The target is a PE family protein from Corynebacterium, possibly a single domain of it.

Target sequence: MTSGRIQVDVPVARSLLGDLQREADTQIRVHNADIPQVSAGALGRDFGEYEQRLAAAFGRLHDRIARQIVNVKEAAAAADADVALIAAVDVDNAGGFGGQR

Starting binder: SEEEEEEEIEKAIEKAKKKGGKPGIAAATIAKKILKVLKKLKKQSGNPILLKLNMEVAREVIKEILEDLPEEIRKFLEKTLGPYIFNQ

Structure prediction before any mutation:
């Protein structure tokens, strides 16, 4: 976009992105501490054929949630780097030689 | 409210466990595990963005789980958990 500036204050945006990264770290730790289990015979004898498939499905759910939390952390880190770069470019563009960096 | 929905779900699970025979026991077990995962996601997610994204992942995988179950169990889970899972 050639016309607008970012409306969120850069220090505030970076603080929020940092908070998101720290929250993601906390949630990964809590998530990995509670691994889903399906006990042998938990569904009864008539549904035993579903036990292994159900255990696999809950494993997939657990893994995909863990991966999504990591993806959010990485996206927040990338967004923070982009915000920092935009702020640095804005300072540099303020006159070519007037900026202090 | 969400607390009221969780209480109604837990009542339905207990009823299925006591009165549903072998299919009811299986359905109750599956519903308890799904509810536990969802409650944990909602409780531990202090960030709204992270909560929304994790719930989207959970909904997709839960749909896969439901599609692979016997029709009687799937219908119970959809009826009992559907509003809690999909009604955002």
């Amino acid at each position: 976009m050639t016309s607008g500036r970012i409306q969120v204050d850069v220090p505030v945006a970076r603080s929020l992105l940092g908070d998101l990264q720290r929250e993601a770290d906390t949630q990964i730790r809590v998530h990995n501490a509670d691994i889903p289990q399906v006990s042998a015979g938990a569904l009864g004898r008539d549904f035993g054929e579903y036990e292994q498939r159900l255990a696999a499905a809950f494993g997939r759910l657990h893994d995909r949630i863990a991966r999504q939390i990591v993806n959010v952390k990485e996206a927040a880190a990338a967004a923070d780097a982009d915000v920092a770069l935009i702020a640095a470019v804005d300072v540099d563009n303020a006159g070519g030689f007037g900026g202090q960096r | 409210s969400e607390e009221e929905e969780e209480e109604e779900i837990e009542k339905a699970i207990e009823k299925a466990k006591k009165k549903g025979g072998k299919p009811g026991i299986a359905a109750a077990t599956i519903a308890k595990k799904i509810l536990k995962v969802l409650k944990k996601l909602k409780k531990q997610s202090g960030n709204p963005i992270l909560l929304k994204l994790n719930m989207e992942v959970a909904r997709e995988v839960i749909k896969e789980i439901l599609e692979d179950l016997p029709e009687e169990i799937r219908k119970f889970l959809e009826k009992t958990l559907g509003p809690y899972i999909f009604n955002q």

Every structure and binding outcome here is predicted by computation, and none has been measured.

The binder's loop residue Pro70 rests against the target's Phe47 and Tyr50. Is P70I predicted to improve, impair or maintain binding?

Result: It likely impairs binding severely, leaving no reliable placement on the target. Isoleucine is also hydrophobic, so the loop probably depends on proline's ring and restricted backbone.

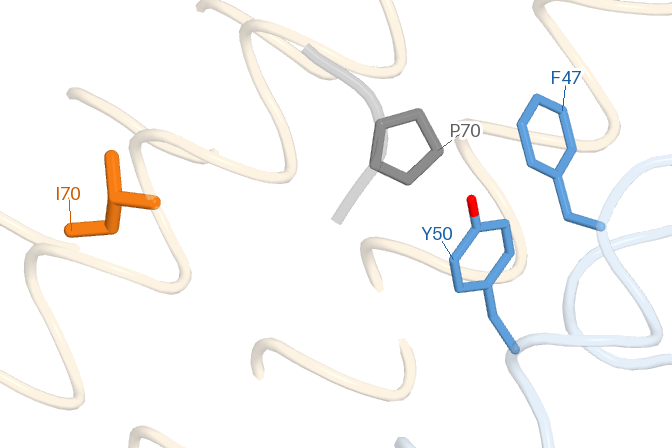
P70I on the parent's pose near target Phe47 and Tyr50, with the old side chain gray, the new one orange and target residues blue. Here and below, any dashes link polar atoms that lie close in one sampled model; the text goes by what most predictions agree on, which may be fewer bonds.

Binder Lys40 pairs with target Asp34, Val57 contacts target Arg64, Ile65 and Gln68, and Pro70 meets the aromatic pair. True or false: K40R, V57M and P70E together would boost predicted affinity.

Result: False; predicted affinity falls, and the binding mode is uncertain. Losing the proline is a plausible cause, though three mutations share the blame.

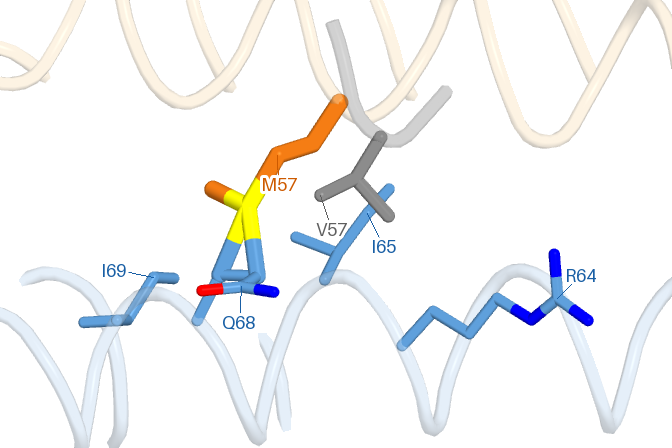
V57M beside target Arg64, Ile65, Gln68 and Ile69.

Consider I65V with P70A, where the binder's Ile65 touches target Ala57 and Pro70 touches Phe47 and Tyr50. Do they raise, lower or preserve modelled binding?

Result: They lower it sharply, and no dependable complex emerges. Both mutations remove nonpolar surface, and the loop again loses its proline.

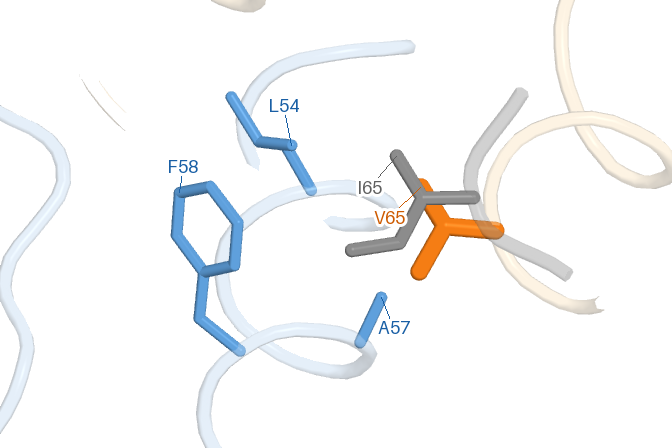
I65V beside target Leu54, Ala57 and Phe58.

Binder Ser45 hydrogen-bonds to target Gln27, while Pro70 and Ile73 both contact target Phe47. Do S45L, P70M and I73T strengthen or weaken the predicted complex?

Result: They weaken it greatly, with no trustworthy pose. Leucine cannot make serine's hydrogen bond and threonine is less hydrophobic than isoleucine, but replacing Pro70 might be enough on its own.

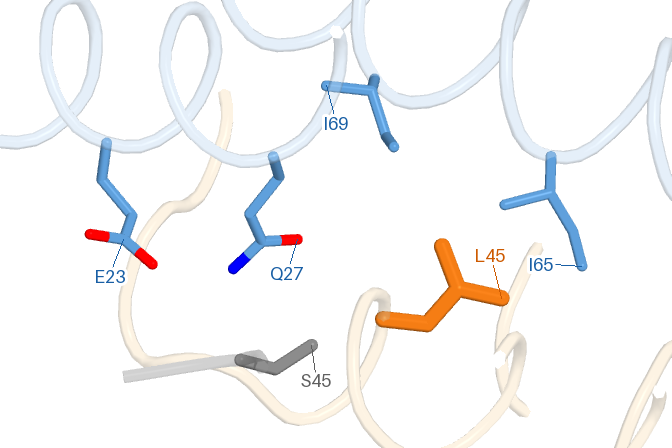
S45L on the parent's pose near target Glu23, Gln27, Ile65 and Ile69.

Val57, in the binder's third helix, lies against target Arg64, Ile65 and Gln68. Should V57I be considered a predicted gain-of-binding mutant?

Result: Yes, it gains predicted binding and becomes the parent sequence. Ile57 keeps the same partners, and its extra carbon probably fills the space better. Nearby, binder Asn54 reaches target Ile65 and binder Glu60 pairs with Arg64, although Ser45 loses its bond to Gln27.

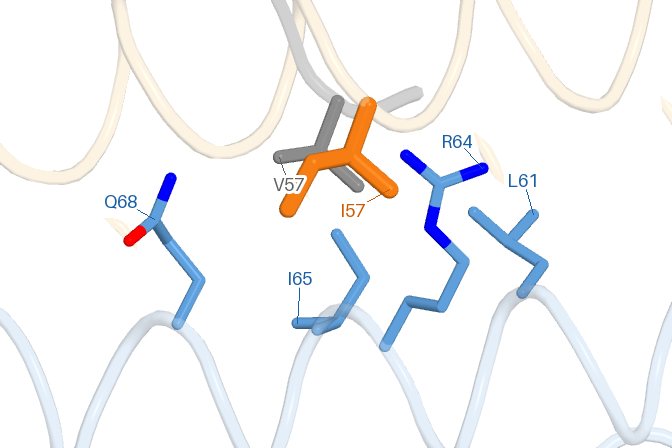
V57I beside target Leu61, Arg64, Ile65 and Gln68.

Binder Ile30 contacts target Leu43 and Leu54, Ala58 grazes target Leu61, and Leu69 leans on target Tyr50. Do I30G, A58R and L69D make the binder less effective in the prediction?

Result: Yes, far less effective, with no settled pose. Glycine removes a hydrophobic side chain and the other mutations put charges at nonpolar contacts, so any of them could be responsible.

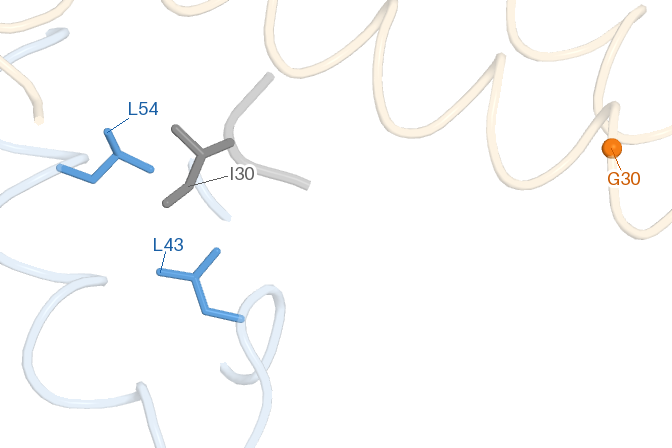
I30G on the parent's pose near target Leu43 and Leu54.

The binder's Ile57 meets target Arg64, Ile65 and Gln68, and Ala58 just reaches Leu61. Are I57V and A58G expected to improve, impair or maintain binding?

Result: They likely impair it. Val57 no longer reaches Gln68, and Gly58 makes only glancing contact. The loss fits the earlier preference for isoleucine, though glycine may also loosen the helix.

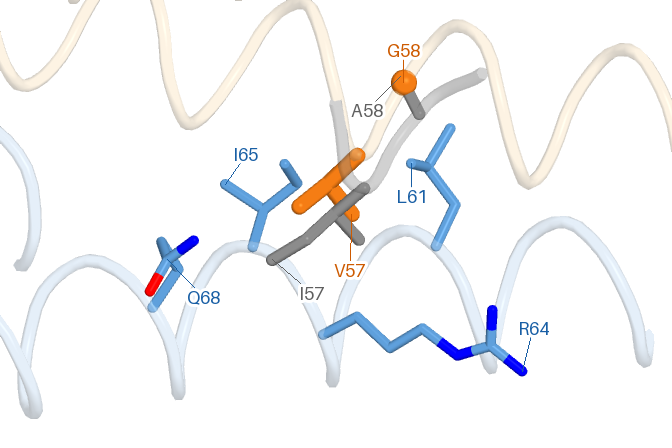
I57V and A58G beside target Leu61, Arg64, Ile65 and Gln68.

Binder Glu60 forms a salt bridge with target Arg64, and Pro70 sits against Phe47 and Tyr50. True or false: E60W with P70I would boost predicted affinity.

Result: False; predicted affinity drops steeply, and the binder has no convincing placement. Tryptophan cannot form the salt bridge, but P70I was already damaging alone, so this says little about position 60.

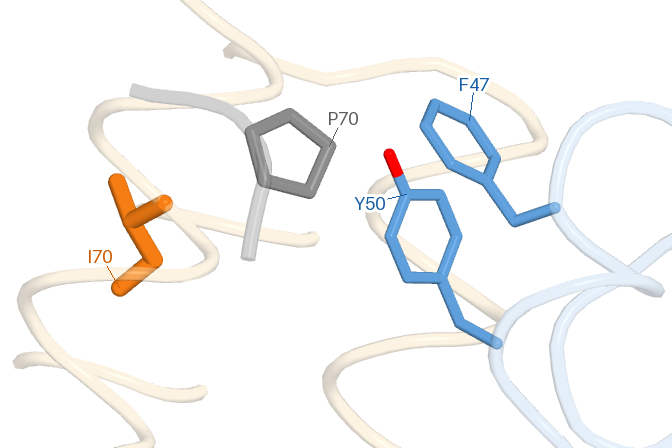
P70I on the parent's pose near target Phe47 and Tyr50.

Consider I65M with D68E. The binder's Ile65 touches target Leu54 and Ala57, and Asp68 pairs with target Arg53. Do the mutations raise, lower or preserve modelled binding?

Result: They roughly preserve it, and the parent sequence stands. Met65 adds contact with Phe58, while Glu68 holds Arg53 through a backbone hydrogen bond in place of the salt bridge. Gains and losses may cancel.

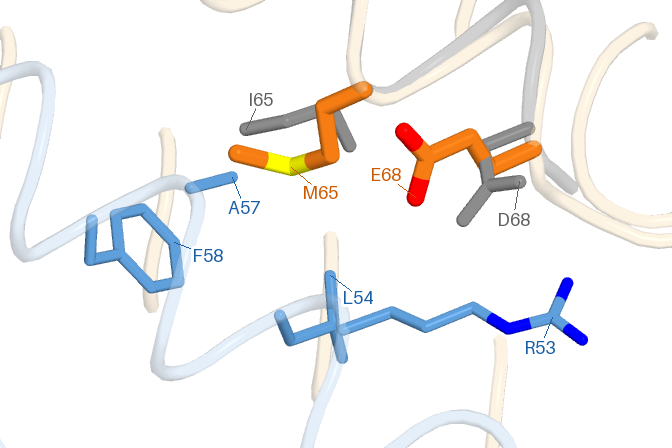
I65M and D68E beside target Arg53, Leu54, Ala57 and Phe58.

In the binder's second helix, Lys40 pairs with target Asp34 and Leu41 contacts target Ile65. Do K40R and L41M strengthen or weaken the predicted complex?

Result: They weaken it. Arg40 keeps the salt bridge, but Met41 finds no stable partner, which points to the flexible methionine as the likelier cause.

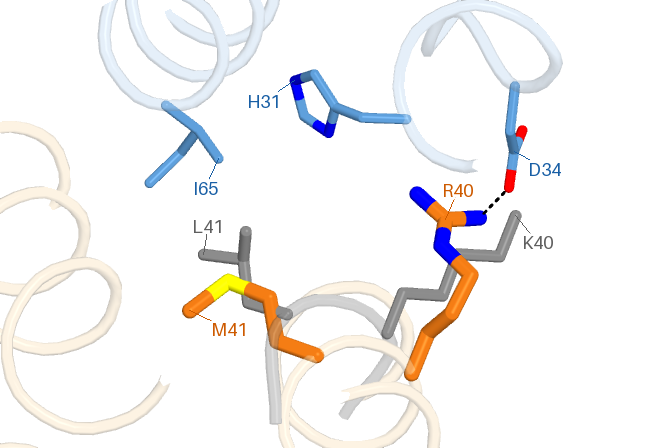
K40R and L41M beside target His31, Asp34 and Ile65.

Binder Val37 touches target Phe58, Leu41 touches target Ile65, and Ala58 brushes target Leu61. Should V37A, L41I and A58V be considered a predicted gain of binding?

Result: Yes, and all three enter the parent sequence. Ala37 draws back to a light touch, Ile41 retains Ile65, and Val58 now sits firmly against Leu61. Redistributing the bulk may let the helices fit more closely, but no mutation can be credited alone.

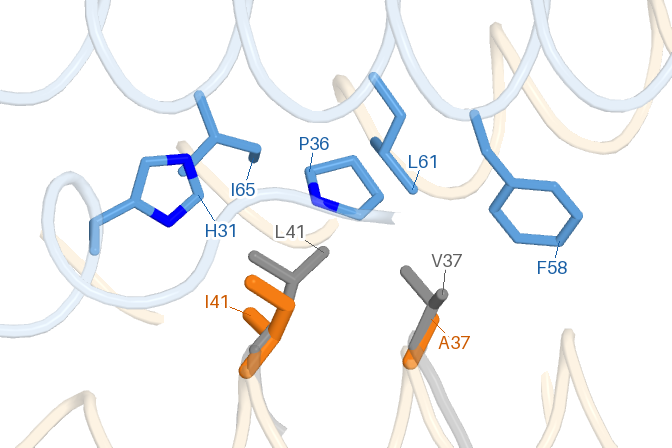
V37A and L41I beside target His31, Pro36, Phe58, Leu61 and Ile65.

The binder's Thr29 lies on target Ala42 and Leu43, and Lys33 on target Phe58. Do T29K and K33E make the binder less effective in the prediction?

Result: No, more effective, and both are carried forward. Lys29 keeps only Leu43. Glu33 contacts Val38, Ala42 and Leu54 and hydrogen-bonds to the side chain and backbone of target Ser39, while binder Ile34 and Ala37 take up Phe58. Anchoring this target loop plausibly explains the pair's gain.

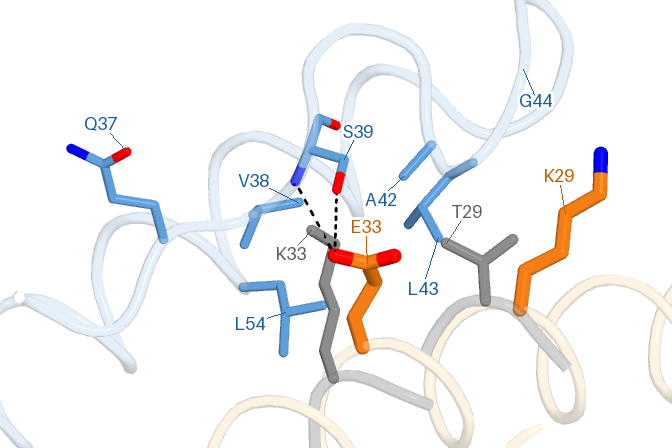
K33E and T29K beside target Val38, Ser39, Ala42, Leu43 and Leu54.

Binder Lys40 contacts target Pro36 and pairs with Asp34, and Leu50 touches target Gln27 and Val72. Are K40Q and L50F expected to improve, impair or maintain binding?

Result: They likely improve it, giving a new parent sequence. Gln40 trades the salt bridge for a hydrogen bond to Asp34's backbone, and binder Gln44 and Ser45 engage target His31. Phe50 spreads across Leu20, Glu23, Ala24, Gln27, Ile69 and Val72, suggesting that a broad ring suits this patch.

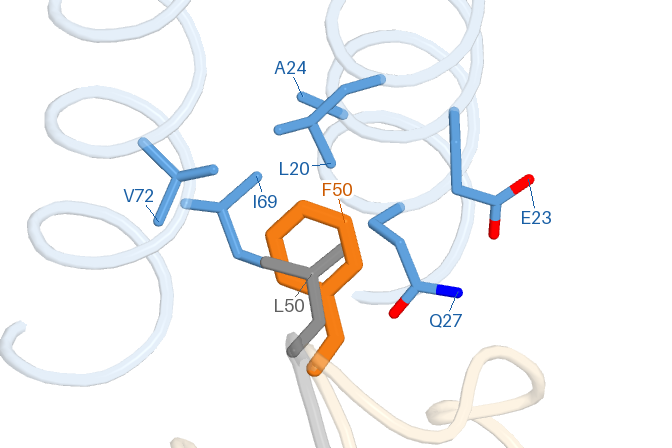
L50F beside target Leu20, Glu23, Ala24, Gln27, Ile69 and Val72.

The binder's Phe50 now covers that patch between two target helices. True or false: F50M would boost predicted affinity.

Result: False; predicted affinity goes down. Met50 keeps Gln27, Ile69 and Val72 but gives up Leu20, Glu23 and Ala24. This single mutation supports the idea that the ring's breadth matters.

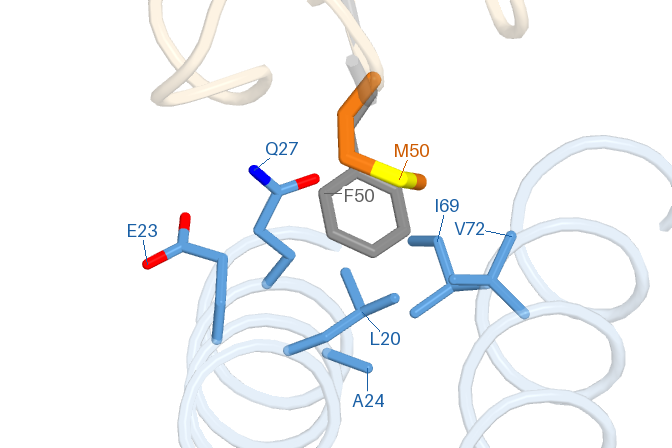
F50M beside target Leu20, Glu23, Ala24, Gln27, Ile69 and Val72.

Consider E33L with Q44R. Binder Glu33 hydrogen-bonds to the backbone of target Ser39, and Gln44 to that of Val30 and Asp34. Do the mutations raise, lower or preserve modelled binding?

Result: They lower it greatly. Leu33 still finds hydrophobic partners and Arg44 still touches Val30, but all those hydrogen bonds disappear. The target's exposed backbone seems to need well-fitted polar partners, though the two effects cannot be separated.

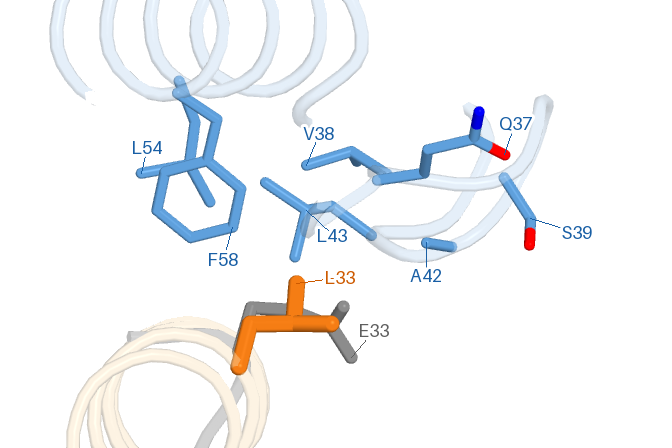
E33L beside target Val38, Ser39, Ala42, Leu54 and Phe58.

Binder Gln40 bonds to target Asp34's backbone, Phe50 covers the patch around Ala24, and Glu64 pairs with target Arg60 and Arg64. Do Q40L, F50H and E64K strengthen or weaken the predicted complex?

Result: They weaken it greatly. Leu40 touches Asp34, Ile35 and Pro36 without the hydrogen bond, and the smaller, more polar His50 keeps only Gln27. Lys64 has no lasting contact, probably because the arginines repel it. Each may contribute.

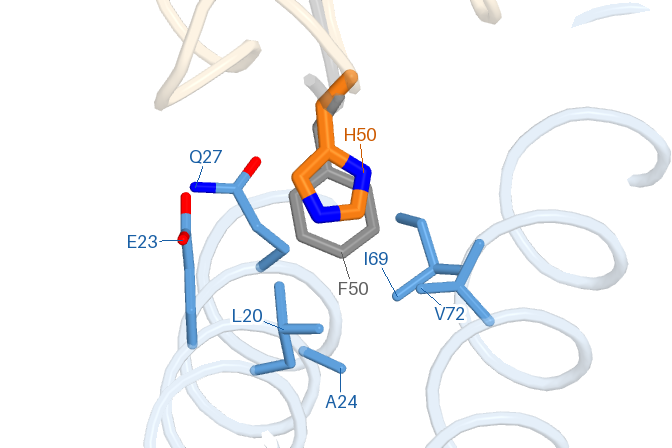
F50H beside target Leu20, Glu23, Ala24, Gln27, Ile69 and Val72.

The binder's Val61 rests on target Ala57 and Leu61. Should V61I be considered a predicted gain-of-binding mutant?

Result: No, predicted binding is about level, and valine stays. Ile61 also reaches Arg60 and Arg64, but brushing these flexible side chains apparently adds little.

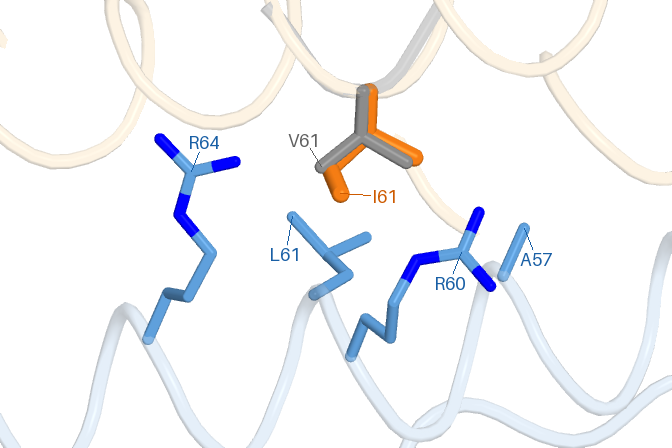
V61I beside target Ala57, Arg60, Leu61 and Arg64.

Binder Ala26 contacts target Phe47, and Ile49 only skims target Leu20. Do A26L and I49L make the binder less effective in the prediction?

Result: No; it is about equally effective, and neither is kept. Leu49 stays peripheral. Leu26 adds Leu43 and Tyr50, perhaps offset as binder Ile30 loses Leu54 and Ile73 loses Tyr50.

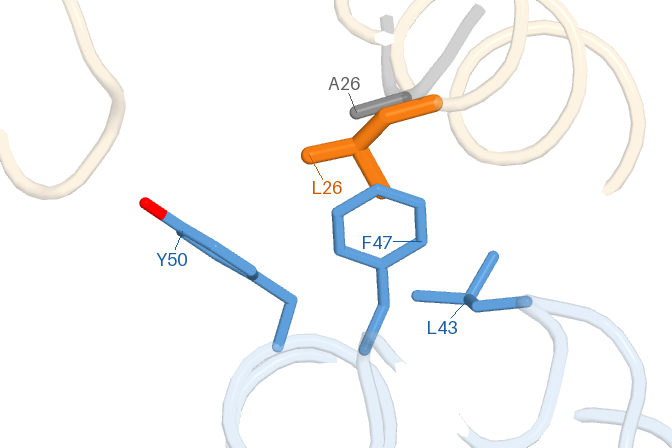
A26L beside target Leu43, Phe47 and Tyr50.

The best design carries T29K, K33E, V37A, K40Q, L41I, L50F, V57I and A58V. It has a confidently modelled interface and is predicted to bind far better than the start.

Final binder: SEEEEEEEIEKAIEKAKKKGGKPGIAAAKIAKEILKALKQIKKQSGNPIFLKLNMEIVREVIKEILEDLPEEIRKFLEKTLGPYIFNQ

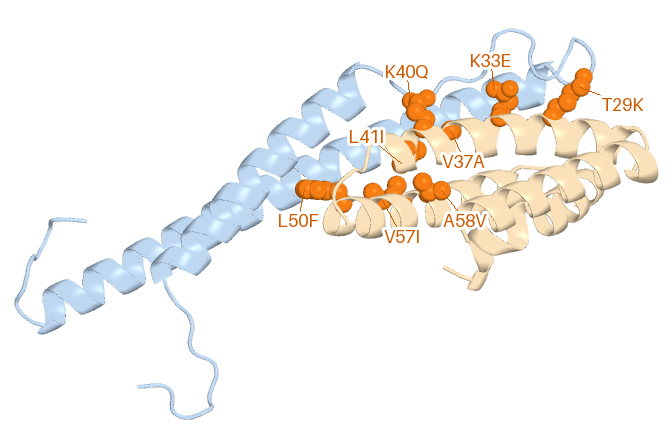
The final complex, with the target pale blue, the binder pale orange and side chains that differ from the start as orange spheres.

What does this target want? The predictions favor a hydrophobic core from the binder's second and third helices: Ile30, Ile34, Ile41, Ile57 and Val58 against target Leu43, Leu54, Phe58, Leu61 and Ile65. They favor a broad nonpolar ring at binder position 50, and proline at 70 beside target Tyr50. Around that core, they favor hydrogen-bonding side chains at binder positions 33, 40 and 44, facing the target backbone from Val30 to Ser39, and an acid at 64 facing the arginines.

They argue against replacing Pro70 or putting methionine at 50. Mutants with several changes also caution against glycine or charge in the hydrophobic contacts, methionine at 41, leucine in place of the polar anchors, and lysine at 64. Extra bulk at binder positions 26 and 61 is tolerated but brings no predicted gain.